# Fitting an antibody to a mixed surface on a HicA toxin

An antibody that buries a surface of both greasy and charged side chains has to cover the hydrocarbon while replacing the water that polar groups lose. That was the problem posed by this type II toxin-antitoxin system HicA family toxin from Betaproteobacteria. Its site combined helices bearing leucine, methionine and charged residues with aromatic strand residues and a glycine-containing loop.

Target sequence: MSKKDKLLLRLIGPPAPKDFPWSDLLTVMGHCGFVHRCSGGSHFTFEHHSGFRFTVSRTHPGGILKAYQVRDVLEALTMVGALNGEERNG

Starting antibody Fv: VH: QVQLQQPGAELVKPGTSMKLSCKASGYTFTSHLMHWVKQRPGQGLEWIGMINPKNGFTKYNENFKSKATLTVDKSSSTAYMQFSSLTSEDSAVYYCVRDGESDTGSFNILGYWGQGTTLTVSS VL: DIVLTQSPASLAVSLGQRATISCRASESLILLLLILLHWYQQKPGQPPKLLIFRASTLQSGIPVRFSGSGSRTDFTLTINPVEADDVATYYCHQTYKFPRTFGSGTKLEIK

In silico complex, binder last:
């Protein structure tokens, strides 16, 4: 199991992580098929290759995800099927 | 406490369209996905799809894409499922289901169910 | 679509005895280390109620006499001891793939 897979499992929980670093989020989102763009130094737009988009704001450089941000990310991963086995056989 | 209020019964004629409602209370409506599930009398359960109330994004079971449209009204904390062109095969109980086993729980868990609306489509 | 085959279709058990309900999936339900199989109880005239999620985790408020086990494709719901309140139909449910699917159900009765 890769380091990226372990980060994804930690993000999923339970329990939901209280100390998930922003840099690890960028790694997990790339692993799950998202690219990101940042505006204003803190507003990240994530776009999945399916066309799904959402925005998450980084509160501090090198910061930790807040609980609602973890949930927003997990909602996005759920909607695009990144938390499924669909990538294995469709 | 999580509550999902659905009308108990609806009687409609074939060929019409209609919208079933699910009014949520006891939690932050925009923080949880809402699912819809069909159950025909004496038969199993079918997942119809889900909607993210925060932004309206939906995912459907392909078998229901042409039959059902999921929407929400954030101001009233209400989820809707609209049917197109009803037939007798649409007669069933329809449940709305809030995602998560708790308010801080995991995704992809059909945690809290409405009481269901019994839809009867007859001429 | 993933097919979930439950057995038996119906089951009669004496009060105080053990009930065992099986669910077999048409493919493995393991994603990384997560087992994406869940169990629901439905009494007549009521919606389904979550009993167990991720194969073996007991939902809050569910008695410890309910337990779940299994991995990959073969899963078991165990009720021990069976009580009168357990008369219901039990469903397994998978979230490994879209569309989400349910087993055909197992009806538990007291004999």
């Amino acid at each position: 199991m890769s380091k990226k897979d372990k980060l994804l499992l930690r993000l999923i929980g339970p329990p939901a992580p209280k100390d998930f670093p922003w840099s690890d989020l960028l790694t997990v989102m790339g692993h799950c098929g998202f690219v990101h763009r940042c505006s204003g130094g803190s507003h990240f737009t994530f776009e999945h290759h399916s066309g799904f988009r959402f925005t998450v704001s980084r509160t501090h450089p090198g910061g930790i995800l807040k609980a609602y941000q973890v949930r927003d990310v997990l909602e996005a991963l759920t909607m695009v099927g990144a938390l499924n086995g669909e990538e294995r056989n469709g | 406490q999580v509550q999902l209020q659905q009308p108990g019964a609806e009687l409609v004629k074939p060929g019409t369209s209609m919208k079933l409602s699910c009014k949520a209370s006891g939690y932050t409506f925009t923080s949880h996905l809402m699912h819809w599930v069909k159950q025909r009398p004496g038969q199993g359960l079918e997942w119809i799809g889900m909607i993210n109330p925060k932004n309206g994004f939906t995912k459907y079971n392909e078998n229901f894409k042409s039959k059902a449209t999921l929407t929400v009204d954030k101001s009233s904390s209400t989820a809707y499922m609209q049917f197109s062109s009803l037939t007798s095969e649409d007669s069933a109980v329809y449940y709305c289901v809030r995602d998560g086993e708790s308010d801080t729980g995991s995704f992809n868990i059909l945690g809290y169910w409405g009481q269901g609306t019994t839809l009867t489509v007859s001429s | 679509d993933i097919v979930l085959t439950q057995s038996p279709a119906s089951l009669a058990v004496s009060l105080g005895q053990r009930a065992t309900i099986s669910c077999r999936a048409s493919e493995s339900l393991i994603l990384l280390l997560l087992i994406l199989l869940h169990w629901y109880q439905q009494k007549p005239g009521q919606p389904p109620k979550l009993l167990i999620f991720r194969a073996s985790t007991l939902q809050s408020g569910i008695p410890v006499r309910f337990s779940g086990s299994g991995s990959r494709t073969d899963f078991t719901l165990t009720i021990n001891p069976v009580e009168a309140d357990d008369v219901a139909t039990y469903y397994c449910h998978q979230t490994y793939k879209f569309p989400r699917t349910f087993g055909s159900g197992t009806k538990l009765e007291i004999k």

Nothing was measured: every structure and outcome here came from computational prediction. Numbering runs sequentially along each chain, and antibody residues are marked heavy or light. Each step was built on the best design so far, the current lead, and compared with it.

## Light L31F

Light L31F was predicted to bind more tightly than the starting antibody and became the current lead. In CDR-L1, the leucine had packed against target L83, N84 and R88; phenylalanine met L83, N84 and G85. Its broad, flat ring may have covered this loop better, although light F98 lost contact with N84.

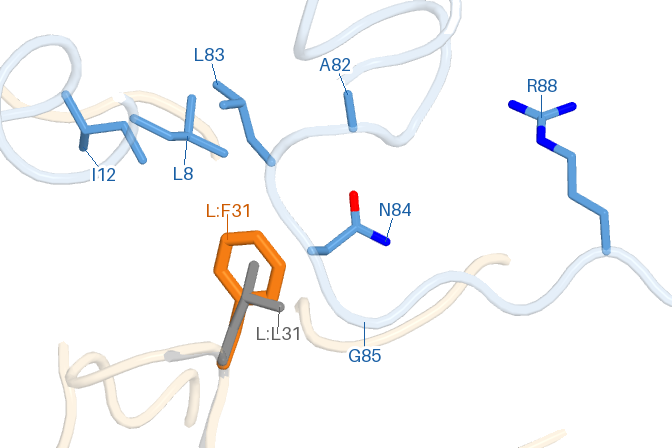
Light L31F near target L83, N84, G85 and R88, with the old side chain gray, the new one orange and target residues blue. Each close-up shows one of several predicted models, with close polar atoms joined by dashes; the text counts only contacts that most of the models share.

## Heavy L33I

Heavy L33I was expected to leave the complex about as stable as before, and was not kept. This CDR-H1 leucine lay against target T78 and M79, and isoleucine also reached E75. The two isomers apparently covered the helix similarly well.

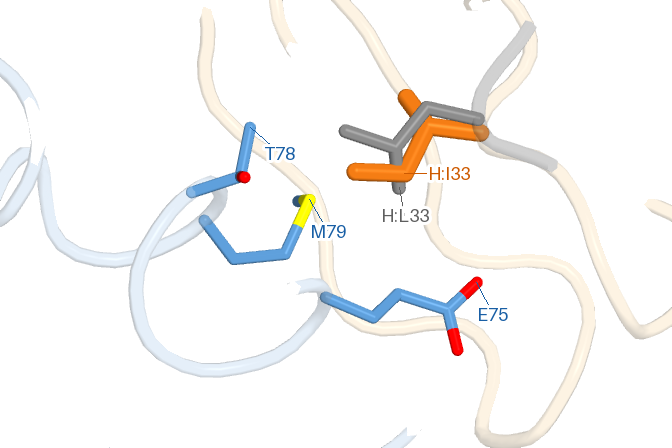
Heavy L33I beside target E75, T78 and M79.

## Heavy F107W

Under heavy F107W, predicted binding was worse, so phenylalanine stayed. Its ring, in CDR-H3, had rested along target R71, L74, E75 and T78, whereas tryptophan met I12 and L83 instead. The salt bridge from heavy K54 to target E75 also disappeared. The larger ring probably did not fit the original seat on the helix.

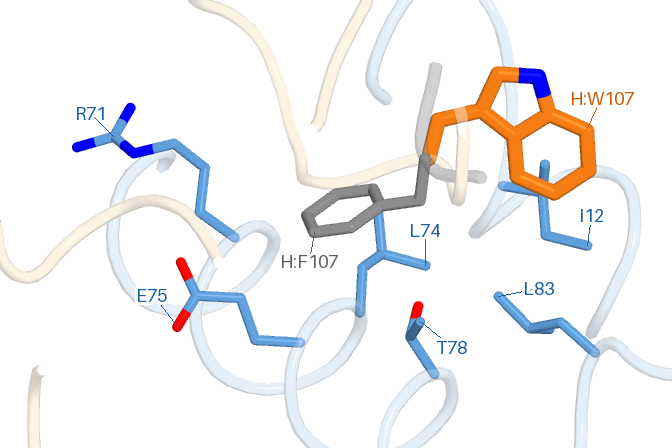
Heavy F107W among target I12, R71, L74, E75, T78 and L83.

## Heavy N108Q + light L36N

Heavy N108Q + light L36N had no net effect on modelled binding, and neither was retained. Heavy N108 had only grazed target T78 and L83; the longer glutamine hydrogen-bonded to the L83 backbone. Meanwhile, asparagine at light 36 gave up leucine's packing on target N84. A gain and a loss may have cancelled.

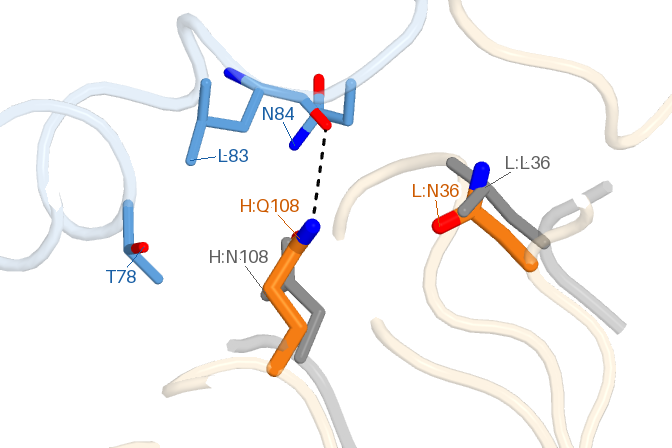
Heavy N108Q + light L36N near target T78, L83 and N84.

## Light F31N + light Y96L

With light F31N + light Y96L in place, the antibody was predicted to fall far short of the current lead, and the pair was discarded. Light F31 had covered target L83 through G85, while light Y96, in CDR-L3, had packed on G85 and bonded to it backbone to backbone. The mutant could not be placed reliably, so its contacts were unknown. Removing both rings may have left that loop poorly supported.

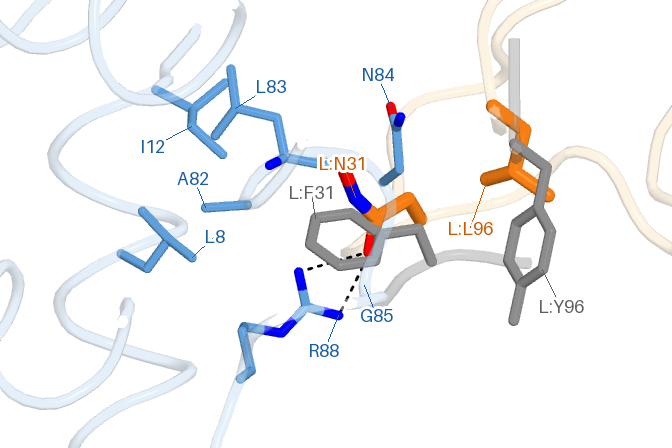
Light F31N + light Y96L near target L83, N84 and G85.

## Heavy D103E + light L36M + light F98L

Heavy D103E + light L36M + light F98L loosened the computed hold on the target and were dropped. Either acid at heavy 103 only skimmed target R71, and methionine at light 36 traded packing on N84 for a glancing contact with L83. Leucine at light 98 kept the hydrogen bond to target E86 but lost the ring's packing on G81 and E86. Heavy F107 also slipped off R71 and L74. Reduced packing was a plausible cause, though no single mutation could be blamed.

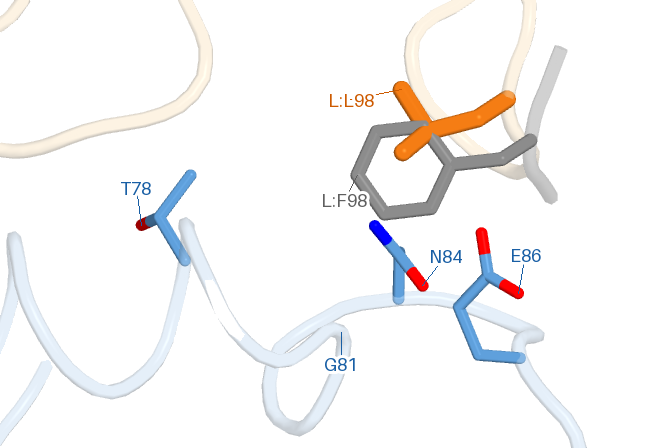
Light F98L beside target G81, N84 and E86.

## Heavy H32Y + light T95S

Heavy H32Y + light T95S was predicted to bind more loosely than the current lead, which stood. In CDR-H1, tyrosine packed on target R71, which histidine had only brushed, while both residues at light 95 made little contact with N84. Heavy K54 lost its salt bridge to target E75, but that link also vanished in an otherwise different setting in step 3, leaving its own contribution unclear. Added packing did not ensure a better prediction.

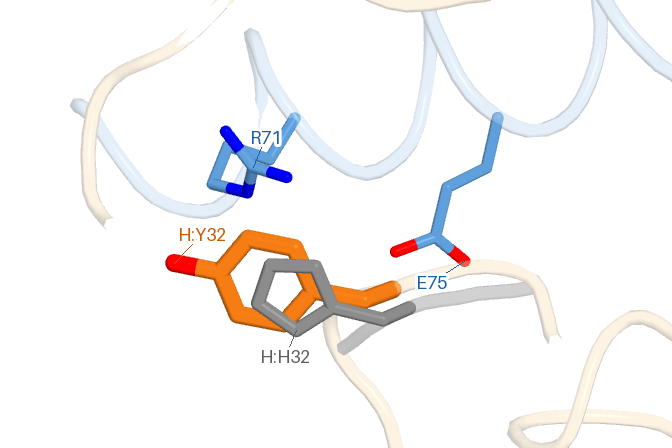
Heavy H32Y beside target R71 and E75.

## Heavy N55R + heavy F57N

Heavy N55R + heavy F57N was expected to strengthen the complex, and both joined the lead. In CDR-H2, heavy N55 had hardly reached target F52, whereas arginine packed on F54. Asparagine at heavy 57 preserved phenylalanine's contacts with target F52 and M79. Arginine's reach and its ability to lie against an aromatic ring may have helped, though the mutations were not separated. The gain came despite heavy K54 losing its salt bridge to E75.

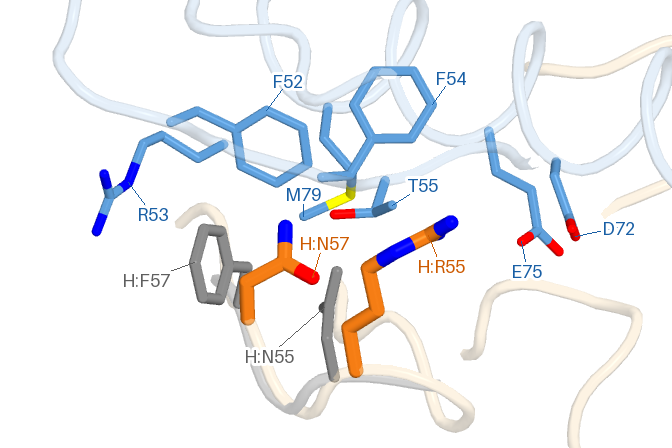
Heavy N55R + heavy F57N near target F52, F54, D72, E75 and M79.

## Heavy H32N + light L34I

Under heavy H32N + light L34I, predicted binding was better, and both were carried forward. Asparagine at heavy 32 stayed as peripheral to target R71 and E75 as histidine had been. In CDR-L1, isoleucine kept leucine's contact with target L9 but lost I12. These contacts did not explain the improvement.

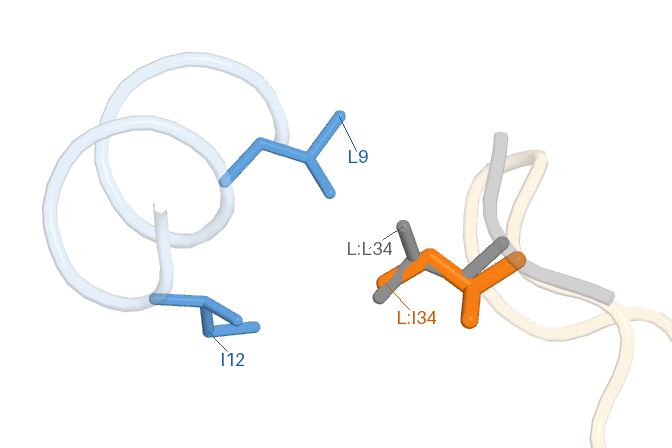
Light L34I beside target L9 and I12.

## Heavy N108W + light K97R

Heavy N108W + light K97R impaired modelled binding and was set aside. Tryptophan packed on target I12 and L83, going beyond asparagine's faint contacts. Arginine in CDR-L3 exchanged lysine's packing on target G85 for a hydrogen bond to its backbone and stayed against E86. However, heavy F107 left target T78 and light F98 left G81, suggesting that the new side chains disturbed their neighbours.

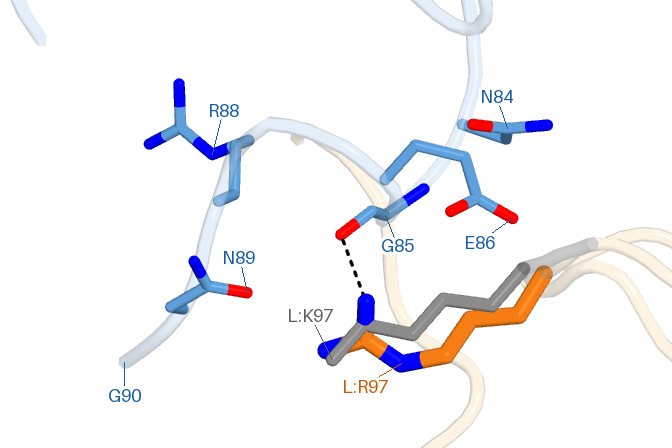
Light K97R near target N84, G85, E86 and R88.

## Heavy N108Y

With heavy N108Y alone, the antibody was predicted to underperform the current lead by a wide margin, so asparagine remained. Tyrosine merely grazed target L83, while heavy G105 lost its backbone hydrogen bond to R71 and light F98 again left G81. A rigid ring here may have unsettled CDR-H3 and its surroundings, whereas flexible glutamine had been tolerated in its pair.

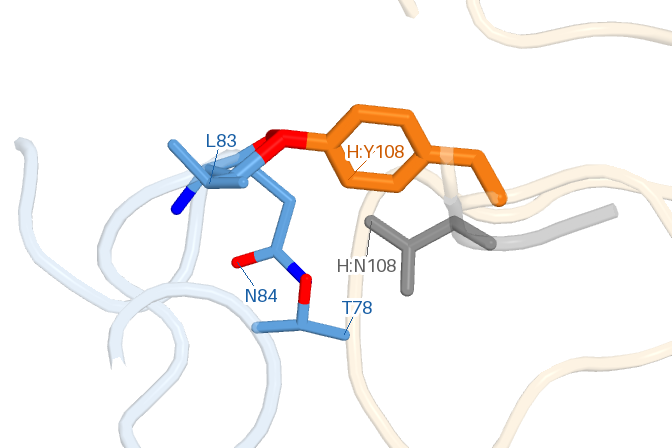
Heavy N108Y near target T78, L83 and N84.

## Heavy L33I + heavy N52G + light R100Y

Heavy L33I + heavy N52G + light R100Y tightened the computed hold, and all three entered the lead. Isoleucine again added target E75 to T78 and M79. Glycine in CDR-H2 surrendered asparagine's hydrogen bond to E75, and light 100 remained marginal to target N84. Because heavy L33I had been neutral alone in an earlier lead, the benefit probably involved its partners or the changed background. Glycine may have made room beside the helix.

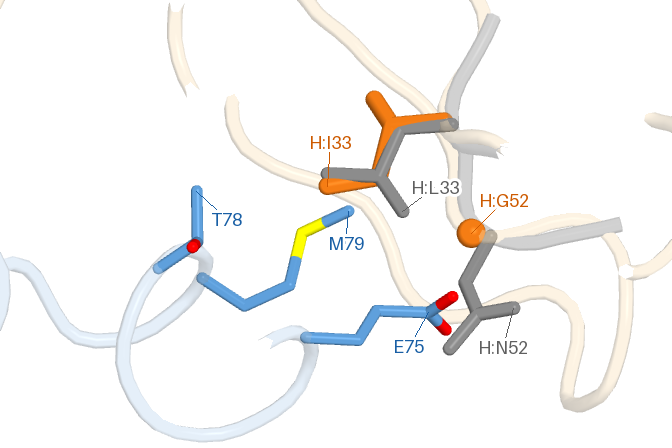
Heavy L33I + heavy N52G beside target E75, T78 and M79.

## Heavy I33W + light Y96Q

Heavy I33W + light Y96Q was predicted to bind more weakly than the current lead and was not adopted. Tryptophan met the same target residues as isoleucine, but heavy M50 lost T78 and M79, and heavy R55 lost F54. Glutamine at light 96 kept the contacts with target G85 and added hydrogen bonds in the N84–G85 stretch. Crowding by tryptophan may have outweighed those bonds.

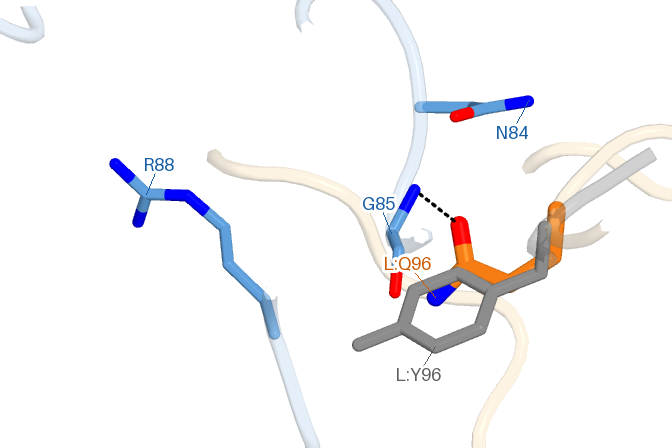
Light Y96Q beside target N84, G85 and R88.

## Heavy T30F + light Y96W

Heavy T30F + light Y96W was expected to leave binding essentially unchanged, and the lead stayed as it was. Phenylalanine in CDR-H1, like threonine, scarcely reached target E75. Tryptophan preserved tyrosine's contacts with G85 and added packing and a hydrogen bond at N84, while heavy N57 lost M79. Light 96 evidently had room for a larger ring.

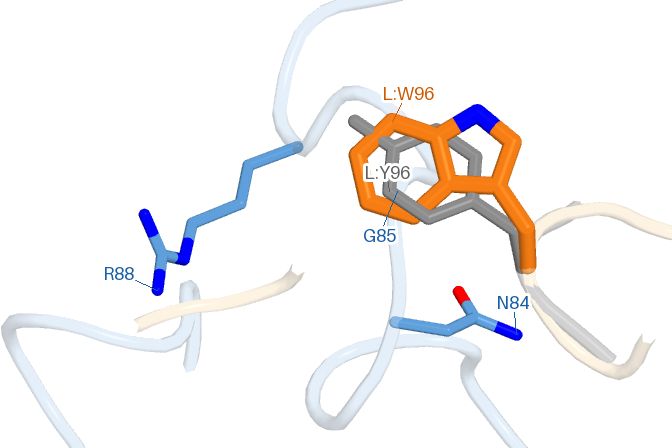
Light Y96W beside target N84, G85 and R88.

## Light F31G + light L32I

Under light F31G + light L32I, predicted binding was worse, and both were rejected. Glycine lost the ring's packing on target L83, N84 and R88. Isoleucine kept target D5 and L8 but not leucine's L9 and R88. Heavy T104 and G105 also lost their hydrogen bonds to R71, suggesting that thinner CDR-L1 packing let the whole antibody shift.

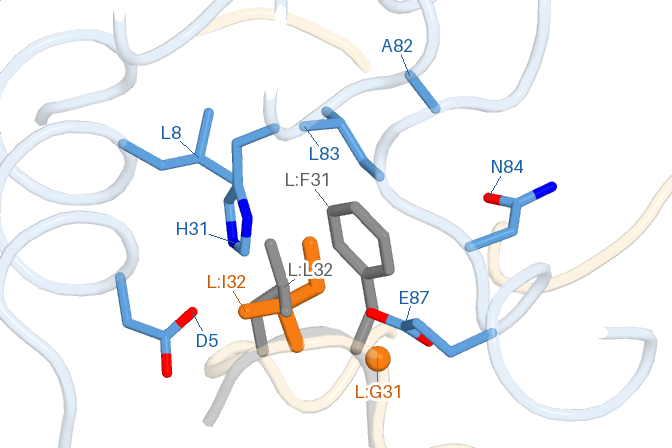
Light F31G + light L32I near target D5, L8, L83 and N84, with the old antibody laid onto the new pose.

## What the predictions favored

The best design was the lead from step 12, predicted to bind far better than the start and with a confidently modelled interface. It carried heavy H32N + L33I + N52G + N55R + F57N and light L31F + L34I + R100Y.

Its sequence: VH: QVQLQQPGAELVKPGTSMKLSCKASGYTFTSNIMHWVKQRPGQGLEWIGMIGPKRGNTKYNENFKSKATLTVDKSSSTAYMQFSSLTSEDSAVYYCVRDGESDTGSFNILGYWGQGTTLTVSS VL: DIVLTQSPASLAVSLGQRATISCRASESLIFLLIILLHWYQQKPGQPPKLLIFRASTLQSGIPVRFSGSGSRTDFTLTINPVEADDVATYYCHQTYKFPYTFGSGTKLEIK

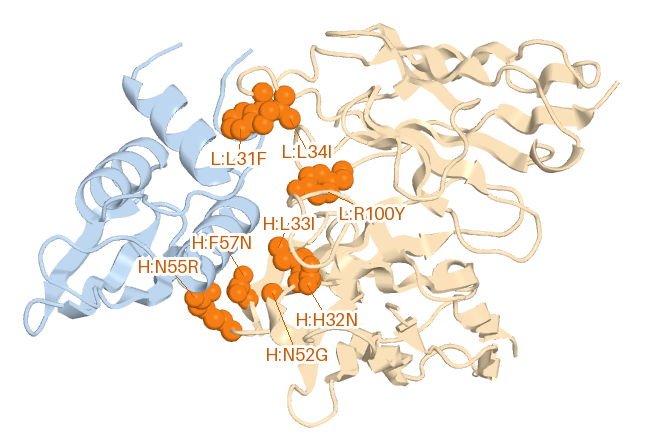
The whole complex, with the target pale blue, the antibody pale orange and side chains that differ from the start as orange spheres.

Along the target helix from R71 to M79, the predictions favored moderately sized hydrophobes: phenylalanine at heavy 107, leucine or isoleucine at heavy 33, and the retained methionine at heavy 50. Positive side chains at heavy 54 and 55 complemented target D72 and E75, while the backbone of heavy 104 and 105 held R71.

On the target loop from G81 to R88, they favored aromatic cover, most clearly phenylalanine at light 31. The best design also kept rings at light 96 and 98, whose backbones bonded to target G85 and E86. Aliphatic residues at light 32 to 34 covered the target's N-terminal region.

The predictions argued against tryptophan at heavy 107 and tyrosine at heavy 108 and, from combined mutations only, against tryptophan at heavy 33 or 108 and small residues at light 31. Extra contacts were a poor bargain when neighbouring residues lost theirs.